Engineer: The target is an Hpt domain-containing protein from Eubacteriales: MSENLKTELLSQGVDYATALERFMGKEELYKRFLVKFLADDNFNQLEANIGCRNIEEAFKCAHTIKGLCGNLGFDNLLEEDAQIVEILRSGSMDGVEELFETLSTKYHKLCETIKKYE

The starting binder is a nanobody, numbered sequentially along its chain: EVQLVESGGGLVQPGGSLRLSCAASGFTSSFLFSIGWVRRAPGKGEELVARYSSALGITSYADSVKGRFTISADISKNTAYLQMNSLRVEDTAVYYCAKSDDFGLGRRLEPDYWGQGTLVTVSS

Predicted complex (target, then binder):
Amino acid sequence: MSENLKTELLSQGVDYATALERFMGKEELYKRFLVKFLADDNFNQLEANIGCRNIEEAFKCAHTIKGLCGNLGFDNLLEEDAQIVEILRSGSMDGVEELFETLSTKYHKLCETIKKYE
Amino acid sequence: EVQLVESGGGLVQPGGSLRLSCAASGFTSSFLFSIGWVRRAPGKGEELVARYSSALGITSYADSVKGRFTISADISKNTAYLQMNSLRVEDTAVYYCAKSDDFGLGRRLEPDYWGQGTLVTVSS
Repeated sequence: MSENLKTELLSQGVDYATALERFMGKEELYKRFLVKFLADDNFNQLEANIGCRNIEEAFKCAHTIKGLCGNLGFDNLLEEDAQIVEILRSGSMDGVEELFETLSTKYHKLCETIKKYE
Repeated sequence: EVQLVESGGGLVQPGGSLRLSCAASGFTSSFLFSIGWVRRAPGKGEELVARYSSALGITSYADSVKGRFTISADISKNTAYLQMNSLRVEDTAVYYCAKSDDFGLGRRLEPDYWGQGTLVTVSS
């Protein structure tokens, strides 16, 4: 794995060390899963379901994103996504759009970083 | 939430075969498909019989069932299967489908979700 990729992930708040332990220290395996994350459509689906106020489907998307982030060490994204999950779990949309705006900024920056070193 | 629905249990004679199915729903990413079969026999604790991880394409089995049981998955249907061949009386148990919210990279299944269980009885 490029040292530049690792440095950029760390600067964004990715918990690289803990994530790498889950991948048994295998950096190429971790990078492979970073690339798989780029192909996952849950972020786009979350955006769409928030926009049409489909709380049930938005919850499924946010909850899946939480699982992906937890496994990949994306603590930076979890700051917002975990809160979105709990608000949607309660059947509410209150504050979700503001959290999603912040999540979206972080998500796109992270995806640009991964693509850069693909 | 994630839901797991098992089917395929029943009564079978020693040496017979059964195929268990576990249909999973409530999640939207196939590479989080980490699923296993756990059995509970009367008077015994839990035993992880078989495990499948789609993220690594890995299967594993308890020594007690190696060579007799096969776990497989149809990822497009979010369904896992346990083919049980050469069944023995000691295979009698309630079989549970179990799923974790991880990529299944470790050797343990640490389940976050459980199915209702399906009874397998192996008797003459």

Analyst: Every structure and effect described here is a computed prediction, not a measurement.

Engineer: The first step pairs T28P in the binder's CDR1 with F103M in CDR3. How does that affect the bound state?

Analyst: It is predicted to be greatly destabilised. In the starting design, our reference, Thr28 hydrogen-bonds to the target's Asn42 and Thr64. Binder Phe103 nestles among target Phe23, Phe33, Leu68, Asn71 and Leu72, with a backbone hydrogen bond to Asn71. The variant has no reliable placement, so its contacts are unknown.

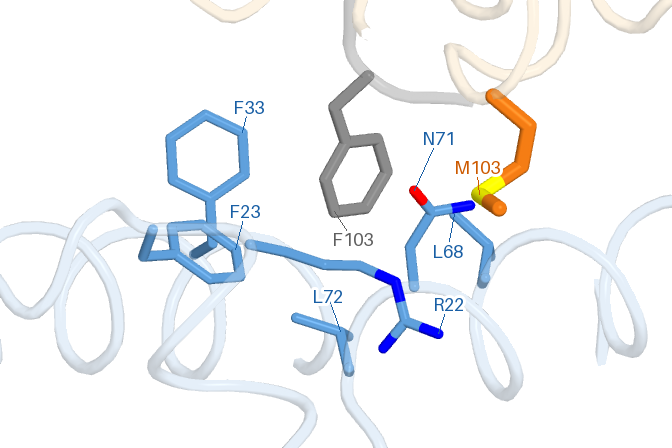
F103M laid onto the earlier pose, with the old side chain gray, the new one orange and target residues, including Phe23, Phe33 and Asn71, blue. Each close-up shows one of several predicted models, with close polar atoms joined by dashes; some don't hold up in repeat predictions, and the text doesn't count them.

Engineer: With T28P and F103I, does the binder attach better than the reference?

Analyst: No, it is predicted to attach far less well. Isoleucine keeps position 103 hydrophobic, but again no dependable pose emerges. The shared proline is a suspect, though paired swaps cannot establish that.

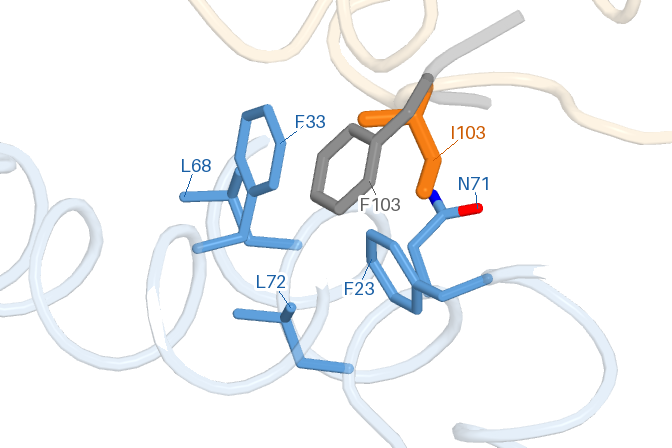
F103I with target Phe23, Phe33, Leu68, Asn71 and Leu72.

Engineer: Any binding benefit from T28P alone?

Analyst: None. It is a large predicted liability by itself, and the pose is uncertain. Proline lacks threonine's hydroxyl and backbone NH and restricts the loop's shape, so it probably disrupts the hydrogen bonds to target Asn42 and Thr64.

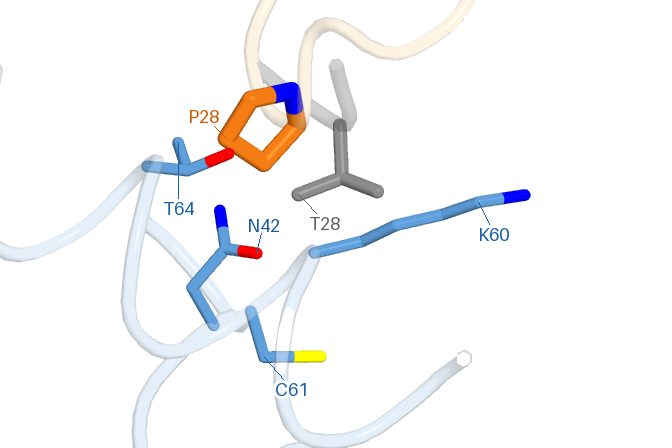
T28P laid onto the earlier pose, with target Asn42, Lys60, Cys61 and Thr64.

Engineer: What do L32W in CDR1 and A55L in CDR2 do to the bound state?

Analyst: They are predicted to destabilise it. In the reference, Leu32 rests against target Leu68 and Ala55 against target Phe33. Both swaps add bulk and may crowd this hydrophobic patch, but there is no trustworthy pose to show it, and neither swap is isolated.

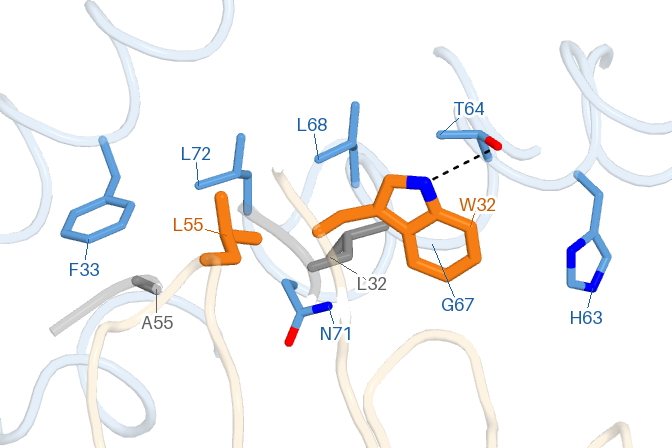
L32W and A55L with target residues including Phe33, Leu68 and Leu72.

Engineer: Does the binder attach better after L105F in CDR3?

Analyst: No, predicted attachment is about as before. Phenylalanine lies against target Arg22 and Phe23 just as leucine does, so the ring seems to add little. The reference keeps leucine.

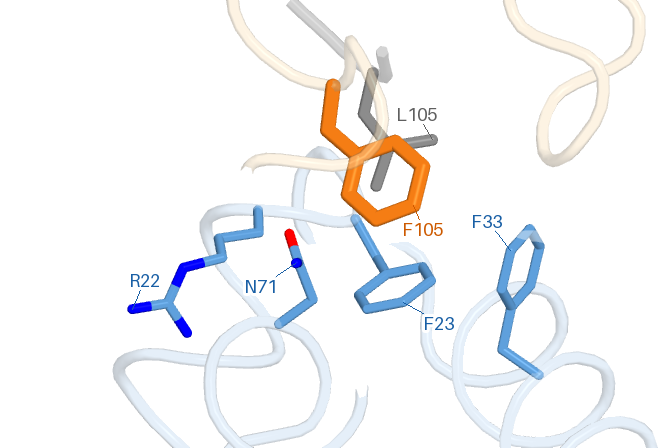
L105F with target Arg22, Phe23, Phe33 and Asn71.

Engineer: Any benefit from A55S together with F103Y?

Analyst: None, the pair is a large predicted liability. Each swap adds a hydroxyl where the reference meets target Phe33, and burying unpaired hydroxyls could be costly. That remains a guess, since the variant cannot be placed with confidence.

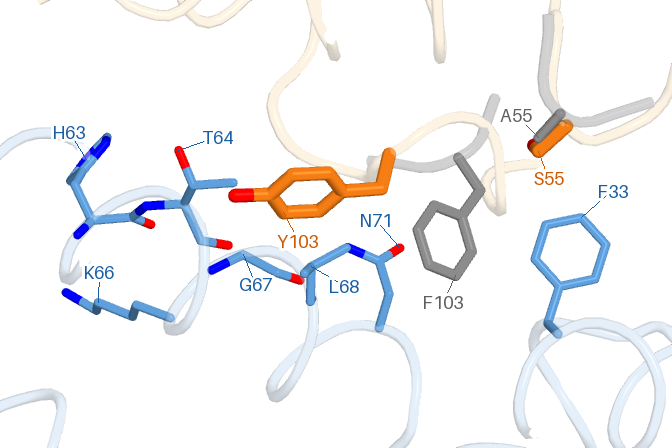
F103Y and A55S laid onto the earlier pose, with target residues including Phe33, Leu68 and Asn71.

Engineer: How would you characterise the impact of F103Q on the bound state?

Analyst: Its predicted stability is essentially unaltered, so the reference stays. Glutamine gives up the ring's packing and only grazes target Thr64, Gly67 and Asn71, while binder Asp101 loses its backbone hydrogen bond to Asn71. CDR1 may compensate: Ser29 gains a backbone hydrogen bond to target Asn42, and Ser30 and Phe31 meet target Leu68 and Asp40, respectively. A ring at 103 appears dispensable.

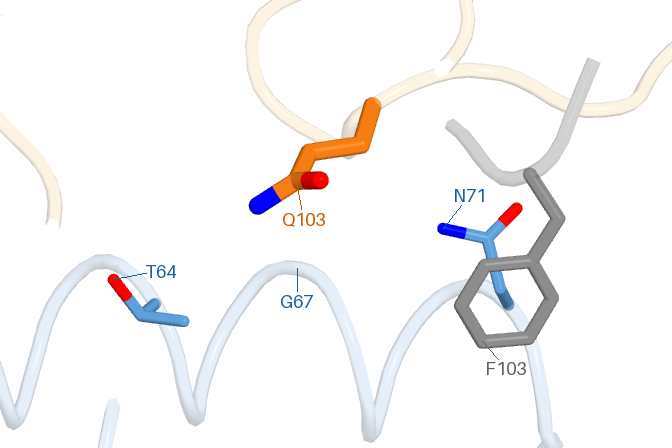
F103Q with the old binder laid onto the new pose, beside target Thr64, Gly67 and Asn71.

Engineer: Does the binder attach better after A55F and F103W?

Analyst: No, it is expected to attach less well. Both positions touch target Phe33 in the reference, and enlarging them together may overfill that space. The pose is too uncertain to confirm this.

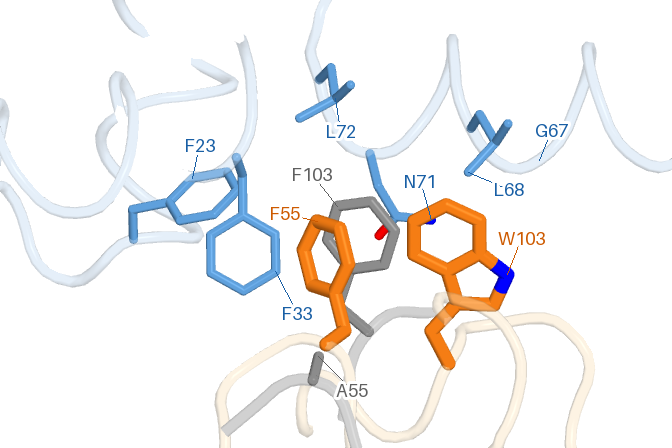
F103W and A55F with target residues including Phe23, Phe33 and Leu68.

Engineer: Any binding benefit from D101Y with F103M, both in CDR3?

Analyst: Yes, a large predicted benefit, and this becomes the reference. Tyr101 keeps aspartate's backbone hydrogen bond to target Asn71 and adds packing along the helix at His63, Thr64 and Gly67. Glycine's lack of a side chain plausibly leaves room for the ring.

Met103 retains target Phe23 and Asn71, including the backbone bond, and trades Phe33, Leu68 and Leu72 for Arg22. Elsewhere, binder Ser29 gains a backbone bond to target Asn42, Phe31 reaches target Asp40 and Leu32 reaches target Phe33, while Leu105 leaves target Phe23. The tyrosine's packing is an attractive explanation, but the credit belongs to the pair.

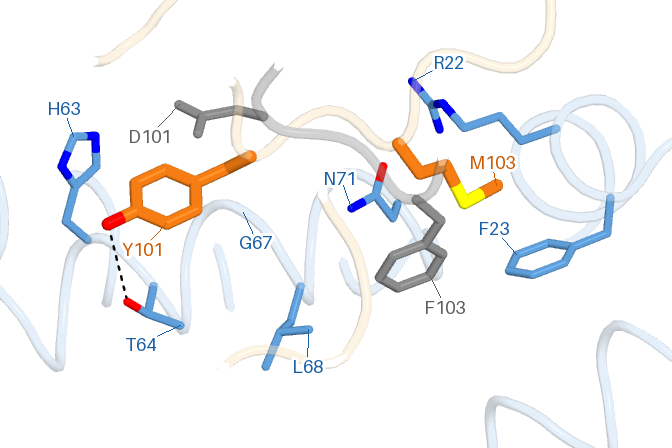
F103M and D101Y with target residues including Arg22, Phe23, His63, Gly67 and Asn71.

Engineer: From that reference, how do A55D and M103W affect the bound state?

Analyst: It is strongly destabilised in the prediction. Where Ala55 only brushes target Phe33, aspartate presses against it and forms a salt bridge with target Lys36. Tryptophan trades methionine's contact with target Arg22 for Phe33 and Leu72. But the pose shifts, and binder Thr28 loses its hydrogen bond to target Asn42 and its packing against Lys60 and Cys61. That loss may outweigh the local gains.

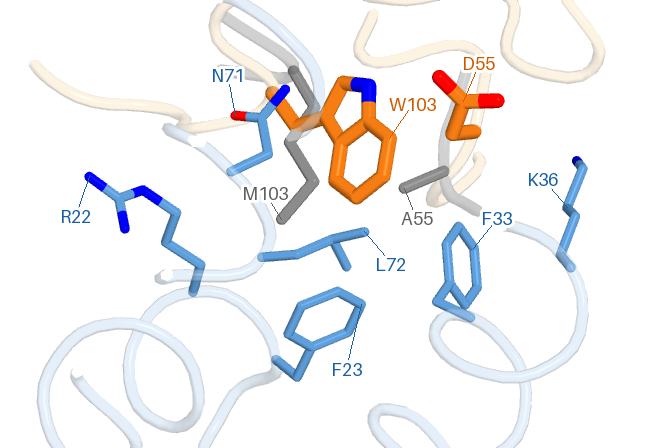
M103W and A55D with target residues including Phe23, Phe33, Lys36 and Leu72.

Engineer: After S30Q in CDR1, does the binder attach better?

Analyst: No, predicted attachment is far poorer. Serine makes only light contact with target Thr64 and Leu68, and the variant has no dependable pose. Glutamine may be too long for the space, but the contacts do not explain so large an effect.

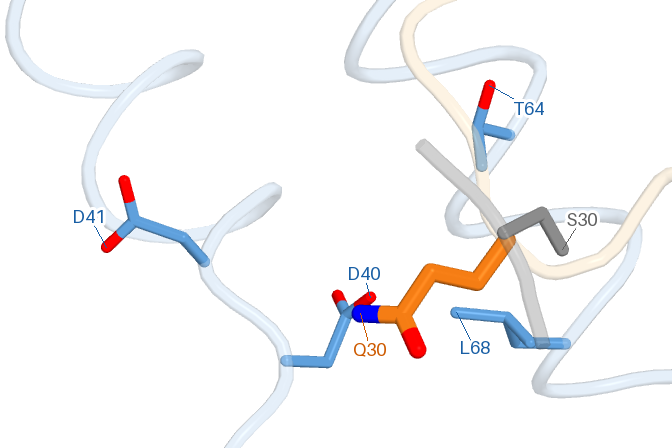
S30Q laid onto the earlier pose, with target Asp40, Asp41, Thr64 and Leu68.

Engineer: Any benefit from Y101F with M103F?

Analyst: None, they are a major predicted liability. Without the hydroxyl, Phe101 keeps target His63 and Gly67 but loses Thr64. Phe103 meets target Phe23 and Asn71, yet lacks methionine's Arg22 contact and backbone bond to Asn71. New contacts from binder Val2, Gly26 and Phe27 around target Phe59 and His63 apparently cannot compensate. Either swap, or both, could be responsible.

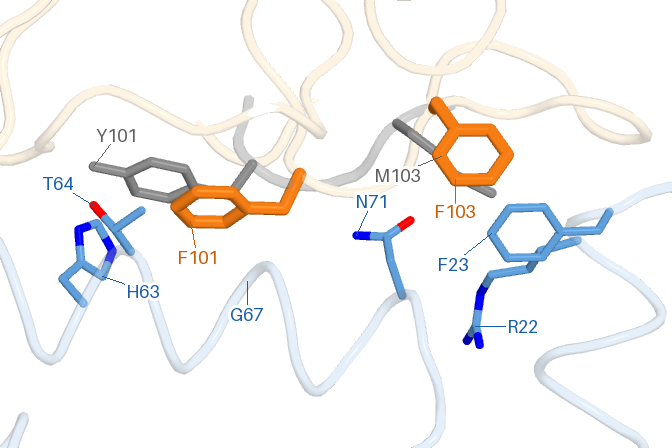
Y101F and M103F with target residues including Phe23, His63, Thr64 and Asn71.

Engineer: What is the impact of Y113K, in CDR3, on the bound state?

Analyst: The modelled bound state is destabilised. Tyrosine skims target Phe59 and His63, whereas lysine finds no lasting partner. Even light aromatic contact may be useful here.

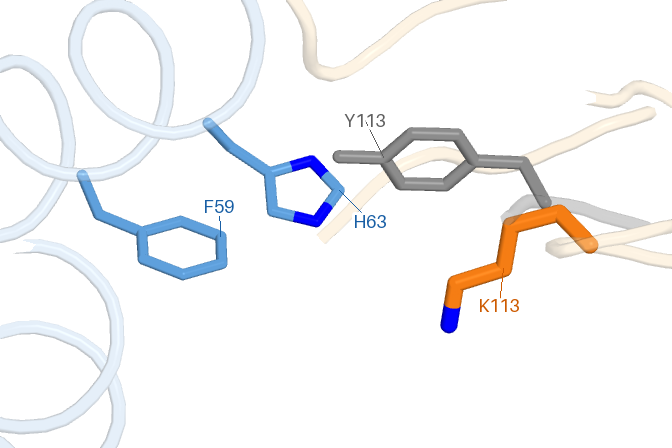
Y113K with target Phe59 and His63.

Engineer: Does the binder attach better with L109F, also in CDR3?

Analyst: Yes, it is predicted to attach better, and Phe109 joins Tyr101 and Met103 in the reference. Neither leucine nor phenylalanine touches the target consistently, so contacts do not explain the gain. The ring might help support the loop's shape.

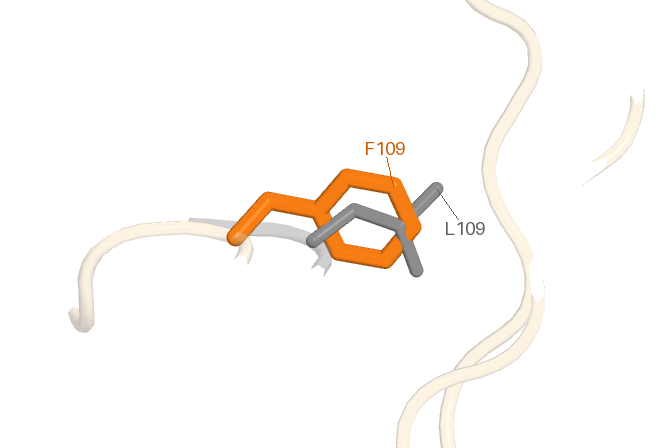
L109F, with no target residue near enough to be drawn.

Engineer: Any binding benefit from S29G in CDR1?

Analyst: None. It is a predicted liability. Serine's backbone hydrogen bond to target Asn42 disappears, and glycine makes no persistent contact. Binder Thr28 also loses target Cys61, and binder Tyr101 loses a hydrogen bond to target Thr64. Glycine's flexibility may loosen the loop and unsettle its neighbours.

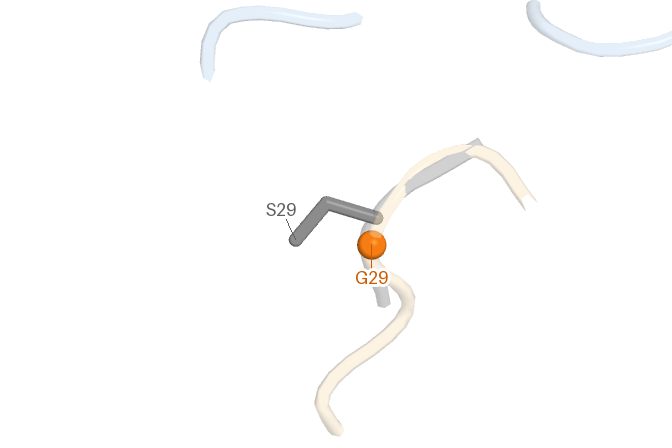
S29G, with no target residue close enough to appear.

Engineer: How would you characterise the effect of L32N?

Analyst: The bound state is predicted to be much less stable. Leu32 sits among target Phe33, Leu68, Asn71 and Leu72, and asparagine keeps only Leu68 and Asn71. A polar amide probably suits this greasy patch poorly. Other contacts rearrange too, with binder Asp102 and Met103 both losing target Arg22.

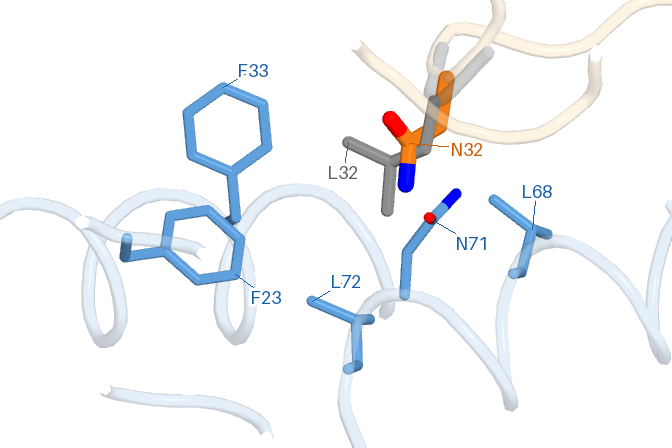
L32N with target Phe23, Phe33, Leu68, Asn71 and Leu72.

Engineer: With D102S in CDR3, does the binder attach better?

Analyst: No, its computed attachment is weaker. Aspartate forms a salt bridge with target Arg22, while neutral serine merely grazes target Asn71. Binder Arg107 also stops packing against Arg22, and binder Ala55 leaves target Phe33. The lost charge pair is the likeliest cause.

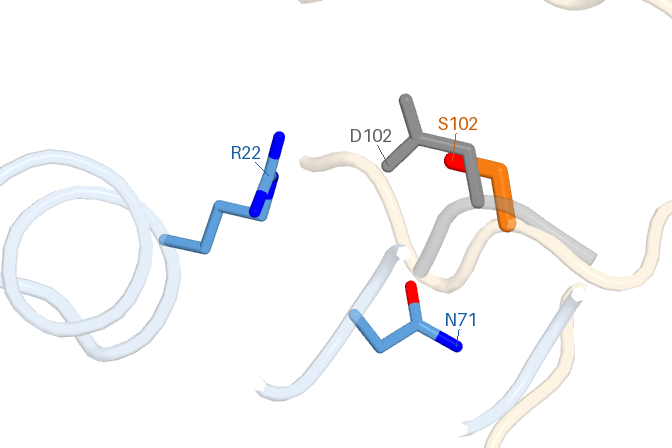
D102S with target Arg22 and Asn71.

Engineer: Which design comes out best overall?

Analyst: The one carrying D101Y, F103M and L109F. It is predicted to bind far better than the start, with a confidently modelled interface: EVQLVESGGGLVQPGGSLRLSCAASGFTSSFLFSIGWVRRAPGKGEELVARYSSALGITSYADSVKGRFTISADISKNTAYLQMNSLRVEDTAVYYCAKSYDMGLGRRFEPDYWGQGTLVTVSS

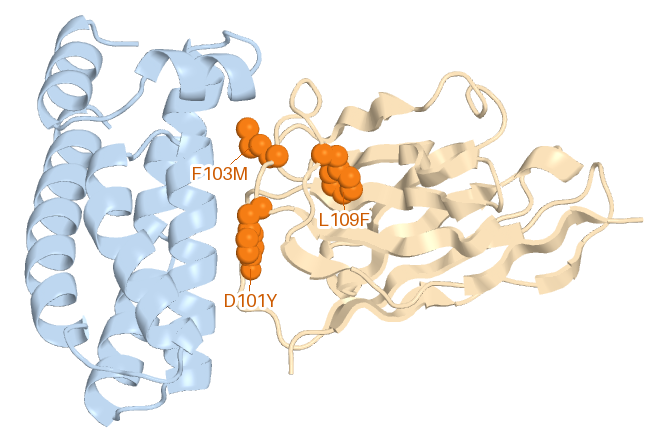
The whole final complex, with the target pale blue, the binder pale orange and side chains that differ from the start as orange spheres.

Engineer: What does this target want from a binder?

Analyst: The predictions favor an interface carried by CDR1 and CDR3. In CDR1, that means Thr28 hydrogen-bonding to target Asn42 and Thr64, serines at 29 and 30, and hydrophobic Phe31 and Leu32 covering target Phe33 and Leu68.

In CDR3, they favor Tyr101 along the target helix at His63, Thr64 and Gly67, paired with flexible Met103 beside target Arg22 and Phe23, both making backbone bonds to target Asn71. They also prefer an acidic residue at 102 facing target Arg22, tyrosine at 113 by target His63, and phenylalanine at 109, whose role seems indirect.

They argue against proline at 28, glycine at 29, glutamine at 30, asparagine at 32, serine at 102 and lysine at 113. Small Ala55 is the safer choice, though its replacements appear only alongside other swaps. Added contacts are not enough for better predicted binding when the existing hydrogen bonds are given up.